The target was a pseudouridine synthase from Pseudomonadota: MLILFNKPFNVLSQFTDKGNEGSDRQTLSDYIDVPRVYAAGRLDRDSEGLLLLTDDGKLQNRIASPKNKMPKTYWVQVEGIPDDAALNALGAGVTLKDGKTRPAKARRMEEPAGLWPRTPPVRFRKSVPDSWLELTITEGRNRQVRRMTAAVGHPTLRLIRYSVGKWSIDGLETGTYRSE

The starting design was a 64-residue minibinder: QALAELEAFMSAYFEEDDSAEFRAALSDPDNIDKAEALVDDYGYPSYIADEFKQLLRRFRRELR

The predicted pose of the binder on its target:
């Protein structure tokens, strides 16, 4: 069984909130009423979009194993408007403290059509324009997209994982899931 | 007091595993600069990073 979930902002990618007593933080249990599934990979609490869940350990390994270099495509709202040099750097690889990133695909894009609102909204800063990027990577270091865009001078404001491999959020409303 | 505010901030905005790394950086008062560098390295929005740094500076002052 494979579950495709369009995770809202500020939802933990786990079914319990261990170690944070008294918190109002939401978990997967607030959205997914399917027993005995677990996340295939991770999606940060402050990220949105596609999270895959399964009850099949072989499928989980195929999706999550770094050896498989499963491509992940993100919609990225960034501070400022990256020039061609910044996009080329994202594509060629960015030197982070844990090493240079692998080659990626980076392009400018318009705000996604029909984009659901984030709750709470991204803070508006009238003196700093923002823009959208499509970024496809084949690795998954901790906060990698955010670290990459910040390193080229354009911190991420909103991050949405559009797709993992062949699976995407097409036809999947925020906070909902479907089986495949 | 500032430490309590830092803990609340990290709980509200940071991943739990990332919070542990920040706490390790804060365990030695001489390492507060490492926590400032770390928030920049994690790529948080500028307003989040600025707010966290303001709390770090208050924490440093209270240790004196």
């Amino acid at each position: 069984m494979l579950i495709l979930f369009n995770k809202p902002f500020n939802v933990l990618s786990q079914f319990t909130d261990k170690g944070n007593e008294g918190s109002d933080r939401q978990t997967l249990s607030d959205y997914i009423d399917v027993p005995r599934v677990y996340a295939a990979g991770r999606l940060d609490r402050d990220s949105e979009g596609l999270l895959l869940l399964t009850d099949d350990g072989k499928l989980q390994n195929r999706i999550a194993s770094p050896k498989n270099k499963m491509p992940k495509t993100y919609w990225v709202q960034v501070e400022g408007i990256p020039d061609d040099a910044a996009l080329n750097a994202l594509g060629a690889g960015v030197t982070l403290k844990d090493g240079k990133t692998r080659p990626a695909k980076a392009r400018r894009m318009e705000e996604p059509a029909g984009l659901w609102p984030r709750t709470p909204p991204v803070r508006f800063r009238k003196s700093v324009p923002d823009s959208w990027l499509e970024l496809t990577i084949t690795e998954g270091r901790n906060r990698q997209v955010r670290r990459m865009t910040a390193a080229v001078g354009h911190p991420t404001l909103r991050l949405i994982r559009y797709s993992v491999g062949k699976w995407s959020i097409d036809g999947l409303e925020t906070g909902t899931y479907r089986s495949e | 007091q500032a430490l309590a505010e830092l803990e609340a901030f990290m709980s509200a905005y940071f991943e739990e595993d990332d919070s542990a790394e920040f706490r390790a950086a804060l365990s030695d008062p001489d390492n507060i600069d490492k926590a400032e560098a770390l928030v920049d390295d994690y790529g948080y929005p500028s307003y989040i990073a600025d707010e966290f740094k303001q709390l770090l500076r208050r924490f440093r002052r209270e240790l004196r």

The site was rich in arginine and built mostly of loops. The binder's first two helices and their connecting loop met target Asp44, Arg45 and Asn142. Its third helix and the next loop lay against target Lys97, Arg143 and Leu157, and its fourth helix reached target Glu79 and Arg123. All structures and binding outcomes here were computed, not measured.

The first mutant combined Tyr13→Leu, Tyr47→Trp and Glu51→Gln. Tyr13 had only grazed the target, while Tyr47 lay against target Arg123 and Glu51 formed a salt bridge with it. Next to the starting design, this variant was predicted to bind worse. Trp47 added a hydrogen bond to that arginine's backbone, but Leu13 and Gln51 made no lasting contact. Losing the charge pair may have outweighed the gain.

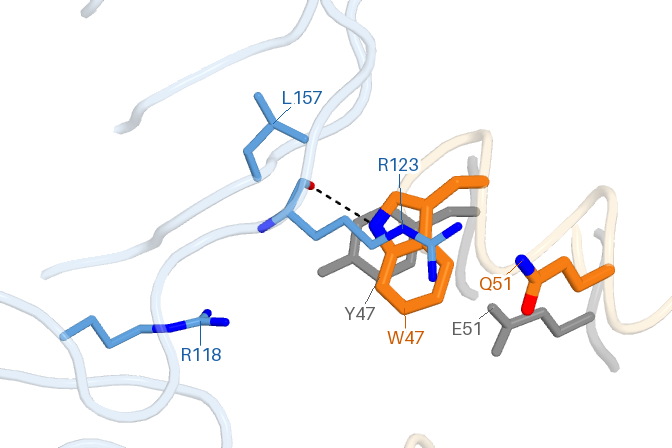
Tyr47→Trp and Glu51→Gln, with old side chains in gray, new ones in orange, and target Arg118, Arg123 and Leu157 in blue. These views use one predicted model apiece and draw its polar contacts as dashes; the description keeps to bonds found in a majority of the models.

Ala25→Leu altered a position off the interface, and Pro45→Ala replaced a loop residue resting on target Leu157. All told, the modelled variant bound more weakly. Ala45 only brushed the surface, and binder Tyr42 lost its hold on target Arg143. Proline's ring probably supplied both nonpolar contact and loop stiffness.

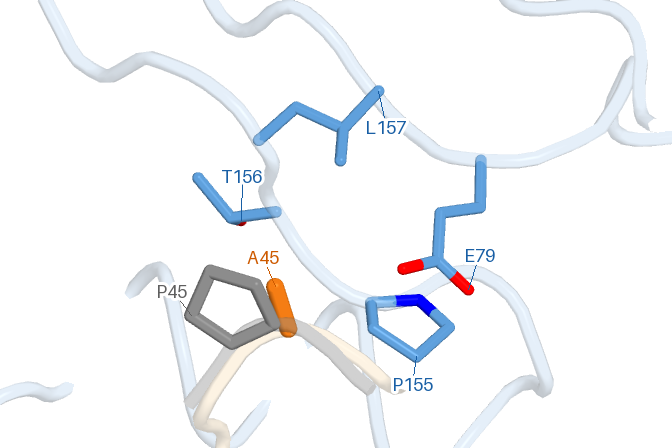
Pro45→Ala beside target Glu79, Pro155, Thr156 and Leu157.

Pro45→Ala was then paired with Tyr42→Leu, where the tyrosine had packed against target Arg143 and hydrogen-bonded to it through the backbone. In the prediction, the change seemed to do nothing, and the starting design remained the running best. Leu42 kept both contacts, and binder Tyr13 gained a hydrogen bond to target Arg123. Leucine may have offset a cost from the loosely seated Ala45.

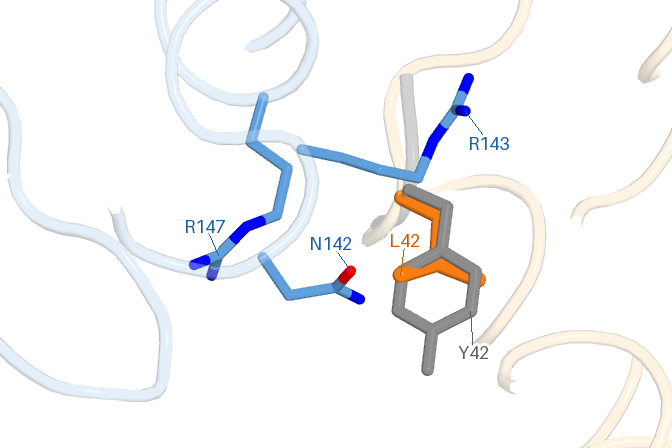
Tyr42→Leu among target Asn142, Arg143 and Arg147.

Glu16→Asp and Asp50→Glu changed two acids that had no stable partner on the target. With these mutations, the predicted association seemed to improve, and both were carried forward. Asp16, in the second helix, formed a salt bridge with target Arg25, while Glu50 stayed unengaged. The bridge was a plausible cause, although neither mutation was tested alone.

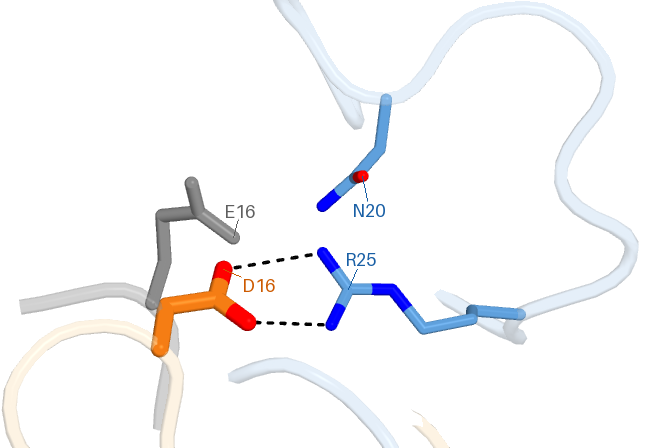
Glu16→Asp near target Asn20 and Arg25.

Ser11→Ala and Phe14→Met replaced residues whose backbones hydrogen-bonded to target Arg45. Computed binding came out stronger than for the running best, and both were kept. The two bonds persisted and binder Asp18 lost a salt bridge to target Arg143, so the contacts did not explain the gain.

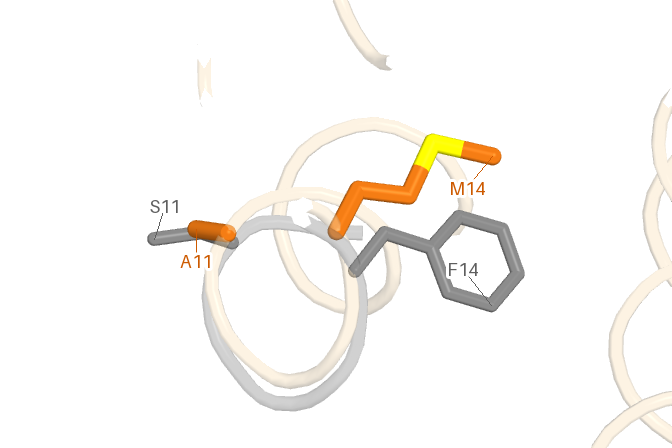
Ser11→Ala and Phe14→Met, with no target residue near enough to draw.

Met14→Phe and Asp16→Glu restored two original residues. Met14 had bonded through its backbone to target Arg45, and Asp16 had paired with target Arg25 while close to the like-charged target Asp17. Predicted binding was reduced. The backbone bond and salt bridge both survived, leaving no clear reason in the contacts.

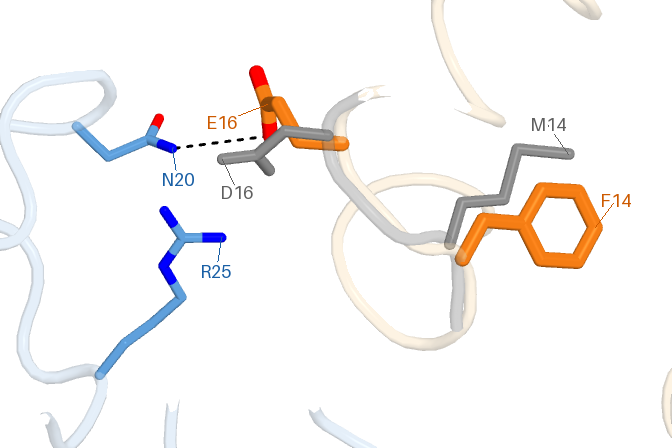
Asp16→Glu and Met14→Phe, with target Asn20 and Arg25.

Ser46→Arg and Tyr47→Trp changed the fourth helix, where the serine had hydrogen-bonded to target Glu79 and Arg125 and the tyrosine had leaned on target Arg123 and Arg125. Next to the running best, this variant was predicted to bind far worse. Arg46 made a salt bridge with target Glu79 but lost the backbone bond to it and sat near target Arg125, on which Trp47 no longer packed. Crowding and charge repulsion probably outweighed the new bridge.

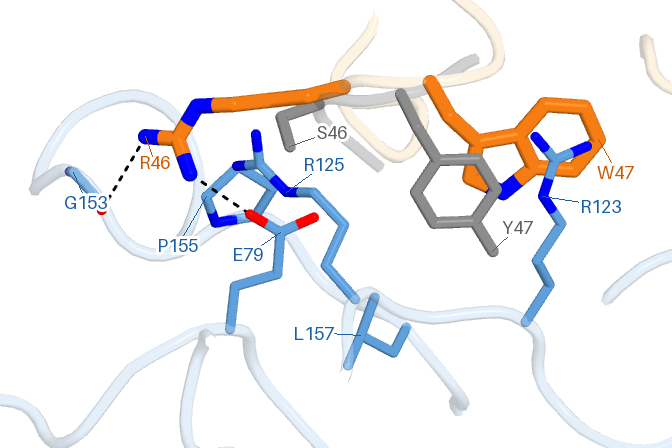
Ser46→Arg and Tyr47→Trp facing target Glu79, Arg123, Arg125 and Pro155.

Ala12→Asp and Pro45→Arg replaced an alanine that skimmed target Arg45 and the proline on target Leu157. All told, the variant was expected to bind much more weakly. It could not be placed reliably on the target, so its contacts were unknown. A long, positive side chain may have suited this nonpolar spot among arginines poorly.

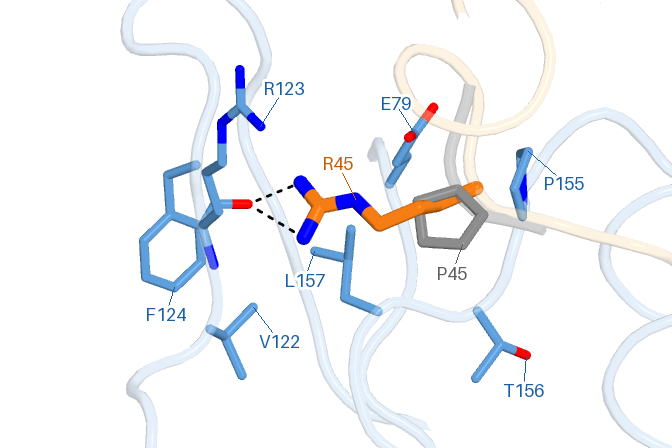
Pro45→Arg with target Glu79, Arg123, Pro155 and Leu157.

Another mutant carried Asp17→Tyr, Asp18→Leu and Ser46→Trp. Binder Asp17 had paired with target Arg42, Asp18 had hydrogen-bonded to target Asn142, and Ser46 to target Glu79 and Arg125. The change seemed to hurt predicted binding greatly. Tyr17 lay against target Arg42 and Asn142 and bonded to target Asp44, Leu18 made little contact, and Trp46 covered target Glu79, Phe124 and Arg125. Binder Pro45 also lost its packing on target Leu157. Added bulk was apparently a poor substitute for well-placed polar bonds.

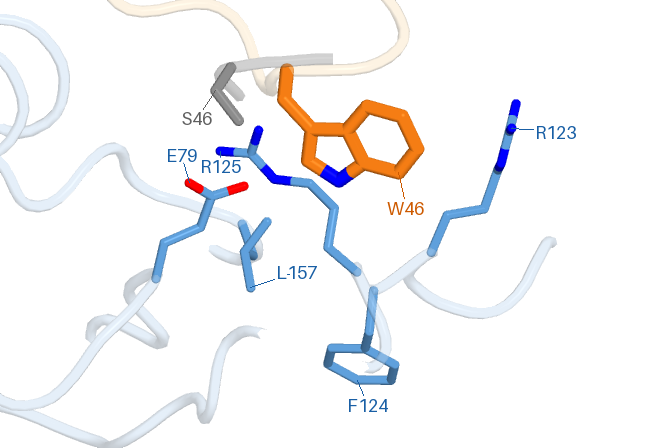
Ser46→Trp beside target Glu79, Phe124, Arg125 and Leu157.

Tyr44→Ile, Ser46→Thr and Tyr47→Trp altered the residues meeting target Arg143, Glu79 and Arg123, respectively. The modelled association seemed to deteriorate. Ile44 scarcely reached the target, and Thr46 kept the bonds to target Glu79 but not to Arg125. Trp47 added contact with target Leu157, perhaps too little to cover these losses.

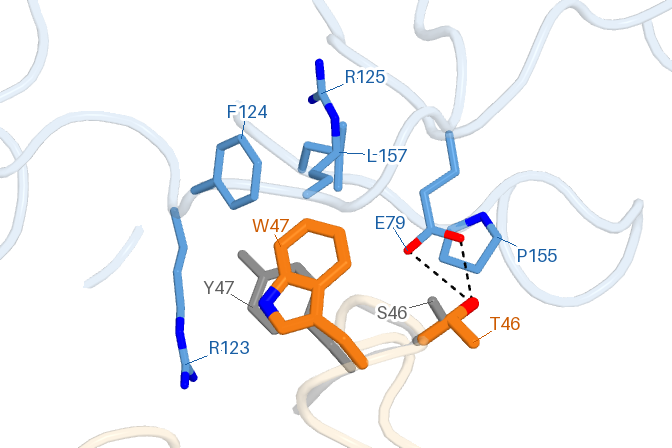
Tyr47→Trp and Ser46→Thr near target Glu79, Arg123, Arg125 and Leu157.

Asp18→Lys, Leu38→Pro and Asp41→Ala came together. Asp18 had bonded to target Asn142, Leu38 had grazed target Lys97, and Asp41 had rested on that lysine while holding target Arg147 by a salt bridge and a backbone bond. Predicted binding came out far weaker than for the running best. None of the new residues made firm contact, and both bridges to target Arg42 vanished. Removing acids probably weakened attraction to this basic site, and proline may have distorted the third helix.

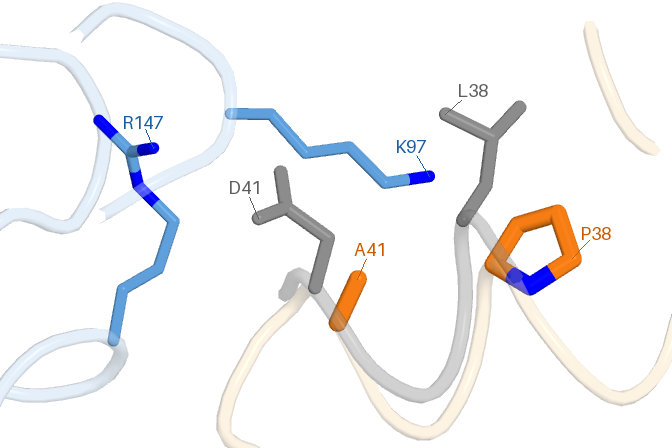
Asp41→Ala and Leu38→Pro opposite target Lys97 and Arg147.

Asp16→Glu and Pro45→Glu changed the partners of target Arg25 and Leu157. Computed binding was sharply reduced. Glu16 made no salt bridge this time. Glu45 still touched the leucine, but binder Tyr42, Ser46 and Tyr47 each lost an arginine contact, suggesting that the proline had positioned its neighbours.

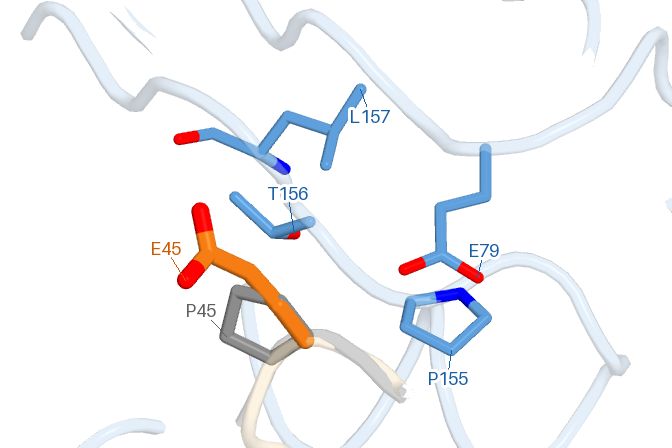
Pro45→Glu beside target Glu79, Pro155, Thr156 and Leu157.

Gln1→Ser, Tyr13→His and Tyr42→Leu followed. Gln1 had no lasting contact, Tyr13 brushed target Arg45 and Asp46, and Tyr42 held target Arg143. Next to the running best, the variant was predicted to bind better, and all three mutations were carried forward. Their contacts were essentially unchanged and offered no explanation, though a benefit from Leu42 would fit its earlier pairing with Pro45→Ala.

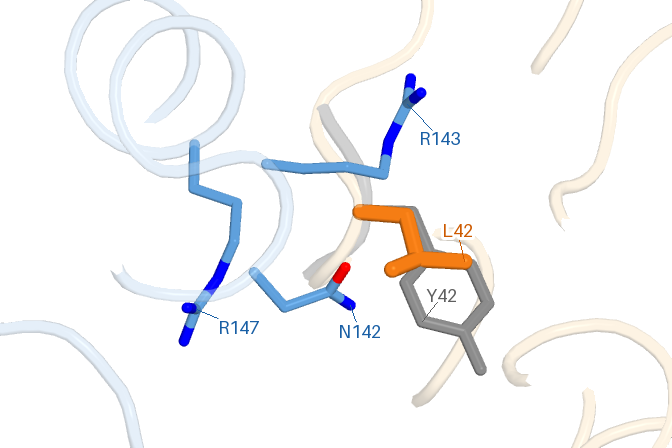
Tyr42→Leu with target Asn142, Arg143 and Arg147.

Leu42→Tyr and Ser46→Pro replaced the residues holding target Arg143 and Glu79. All told, the modelled variant bound more weakly. Tyr42 kept only its backbone bond, and binder Asp41 let go of target Arg147. Pro46 settled against target Arg125 and Pro155 without bonding to Glu79. Proline has neither a hydroxyl nor a backbone NH to donate, which probably contributed.

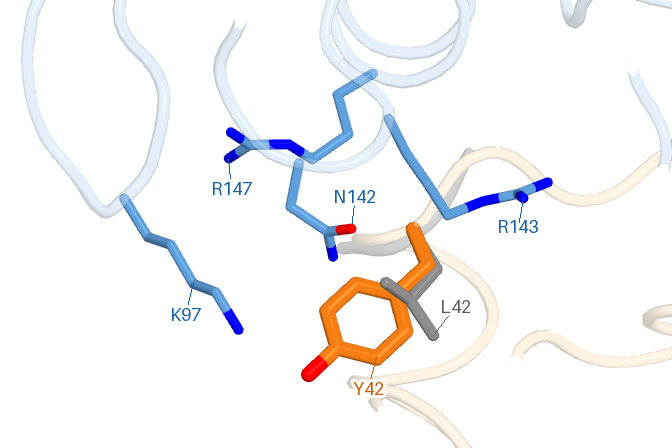
Leu42→Tyr among target Lys97, Asn142, Arg143 and Arg147.

Asp18→Glu and Leu42→Tyr altered the partners of target Asn142 and Arg143. The change seemed to hurt predicted binding. Tyr42 retained both of leucine's contacts, while Glu18 gave up the hydrogen bond to the asparagine and lay against the arginine. The longer acid may have overshot its partner, although the tyrosine could also have cost something.

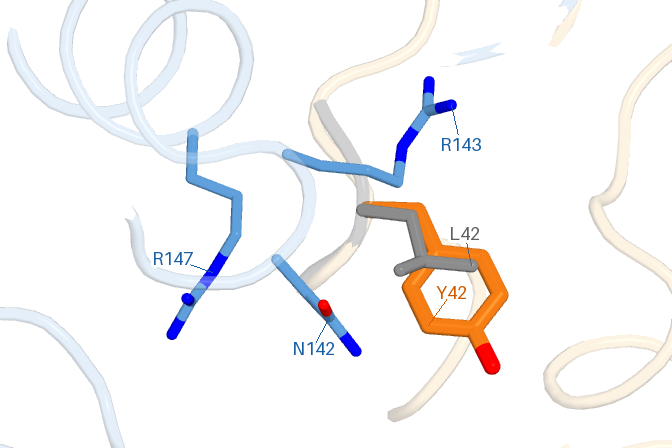
Leu42→Tyr near target Asn142, Arg143 and Arg147.

Ser19→Ala, at a position with no regular contact, was combined with Pro45→Ala, at the contact with target Leu157. Predicted binding was reduced. Ala45 again only skimmed the surface, while binder Asp18 and Asp41 lost their bonds to target Asn142 and Arg147 and formed other salt bridges. This again suggested that the proline helped seat the binder.

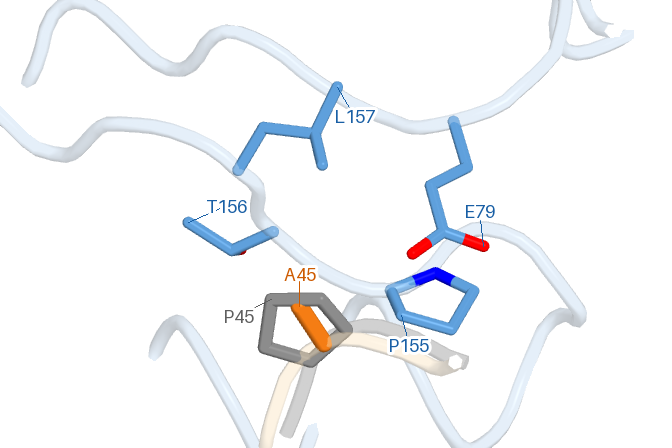
Pro45→Ala with target Glu79, Pro155, Thr156 and Leu157.

The best design overall carried Gln1→Ser, Ser11→Ala, Tyr13→His, Phe14→Met, Glu16→Asp, Tyr42→Leu and Asp50→Glu. It was predicted to bind far better than the start, with a confidently modelled interface. Its sequence was: SALAELEAFMAAHMEDDDSAEFRAALSDPDNIDKAEALVDDLGYPSYIAEEFKQLLRRFRRELR

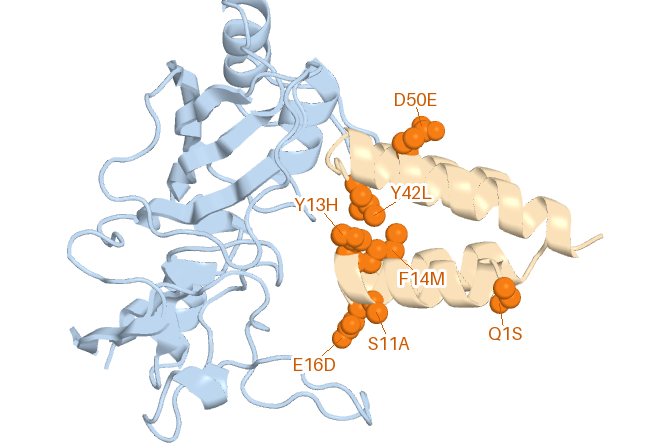
The final complex, with the target pale blue, the binder pale orange and the mutated side chains as orange spheres.

The predictions favored acids facing this target's basic and polar residues: binder Glu15 and Asp17 at target Arg42, binder Asp16 at target Arg25, binder Asp18 at target Asn142, and binder Asp41 at target Arg147. Binder positions 11 and 14 held target Arg45 through their backbones, with alanine and methionine preferred as a pair. Packing came from binder Leu42 and Tyr44 on target Arg143, a rigid binder Pro45 on target Leu157, and binder Tyr47 on target Arg123 and Arg125. A small hydrogen-bond donor, serine, suited binder position 46 opposite target Glu79.

Because mutations came in groups, individual preferences remained inferences. With that caution, the predictions argued against replacing binder Pro45 or Ser46, enlarging Tyr47 to tryptophan, lengthening Asp16 or Asp18, removing interface acids, or putting proline in the third helix.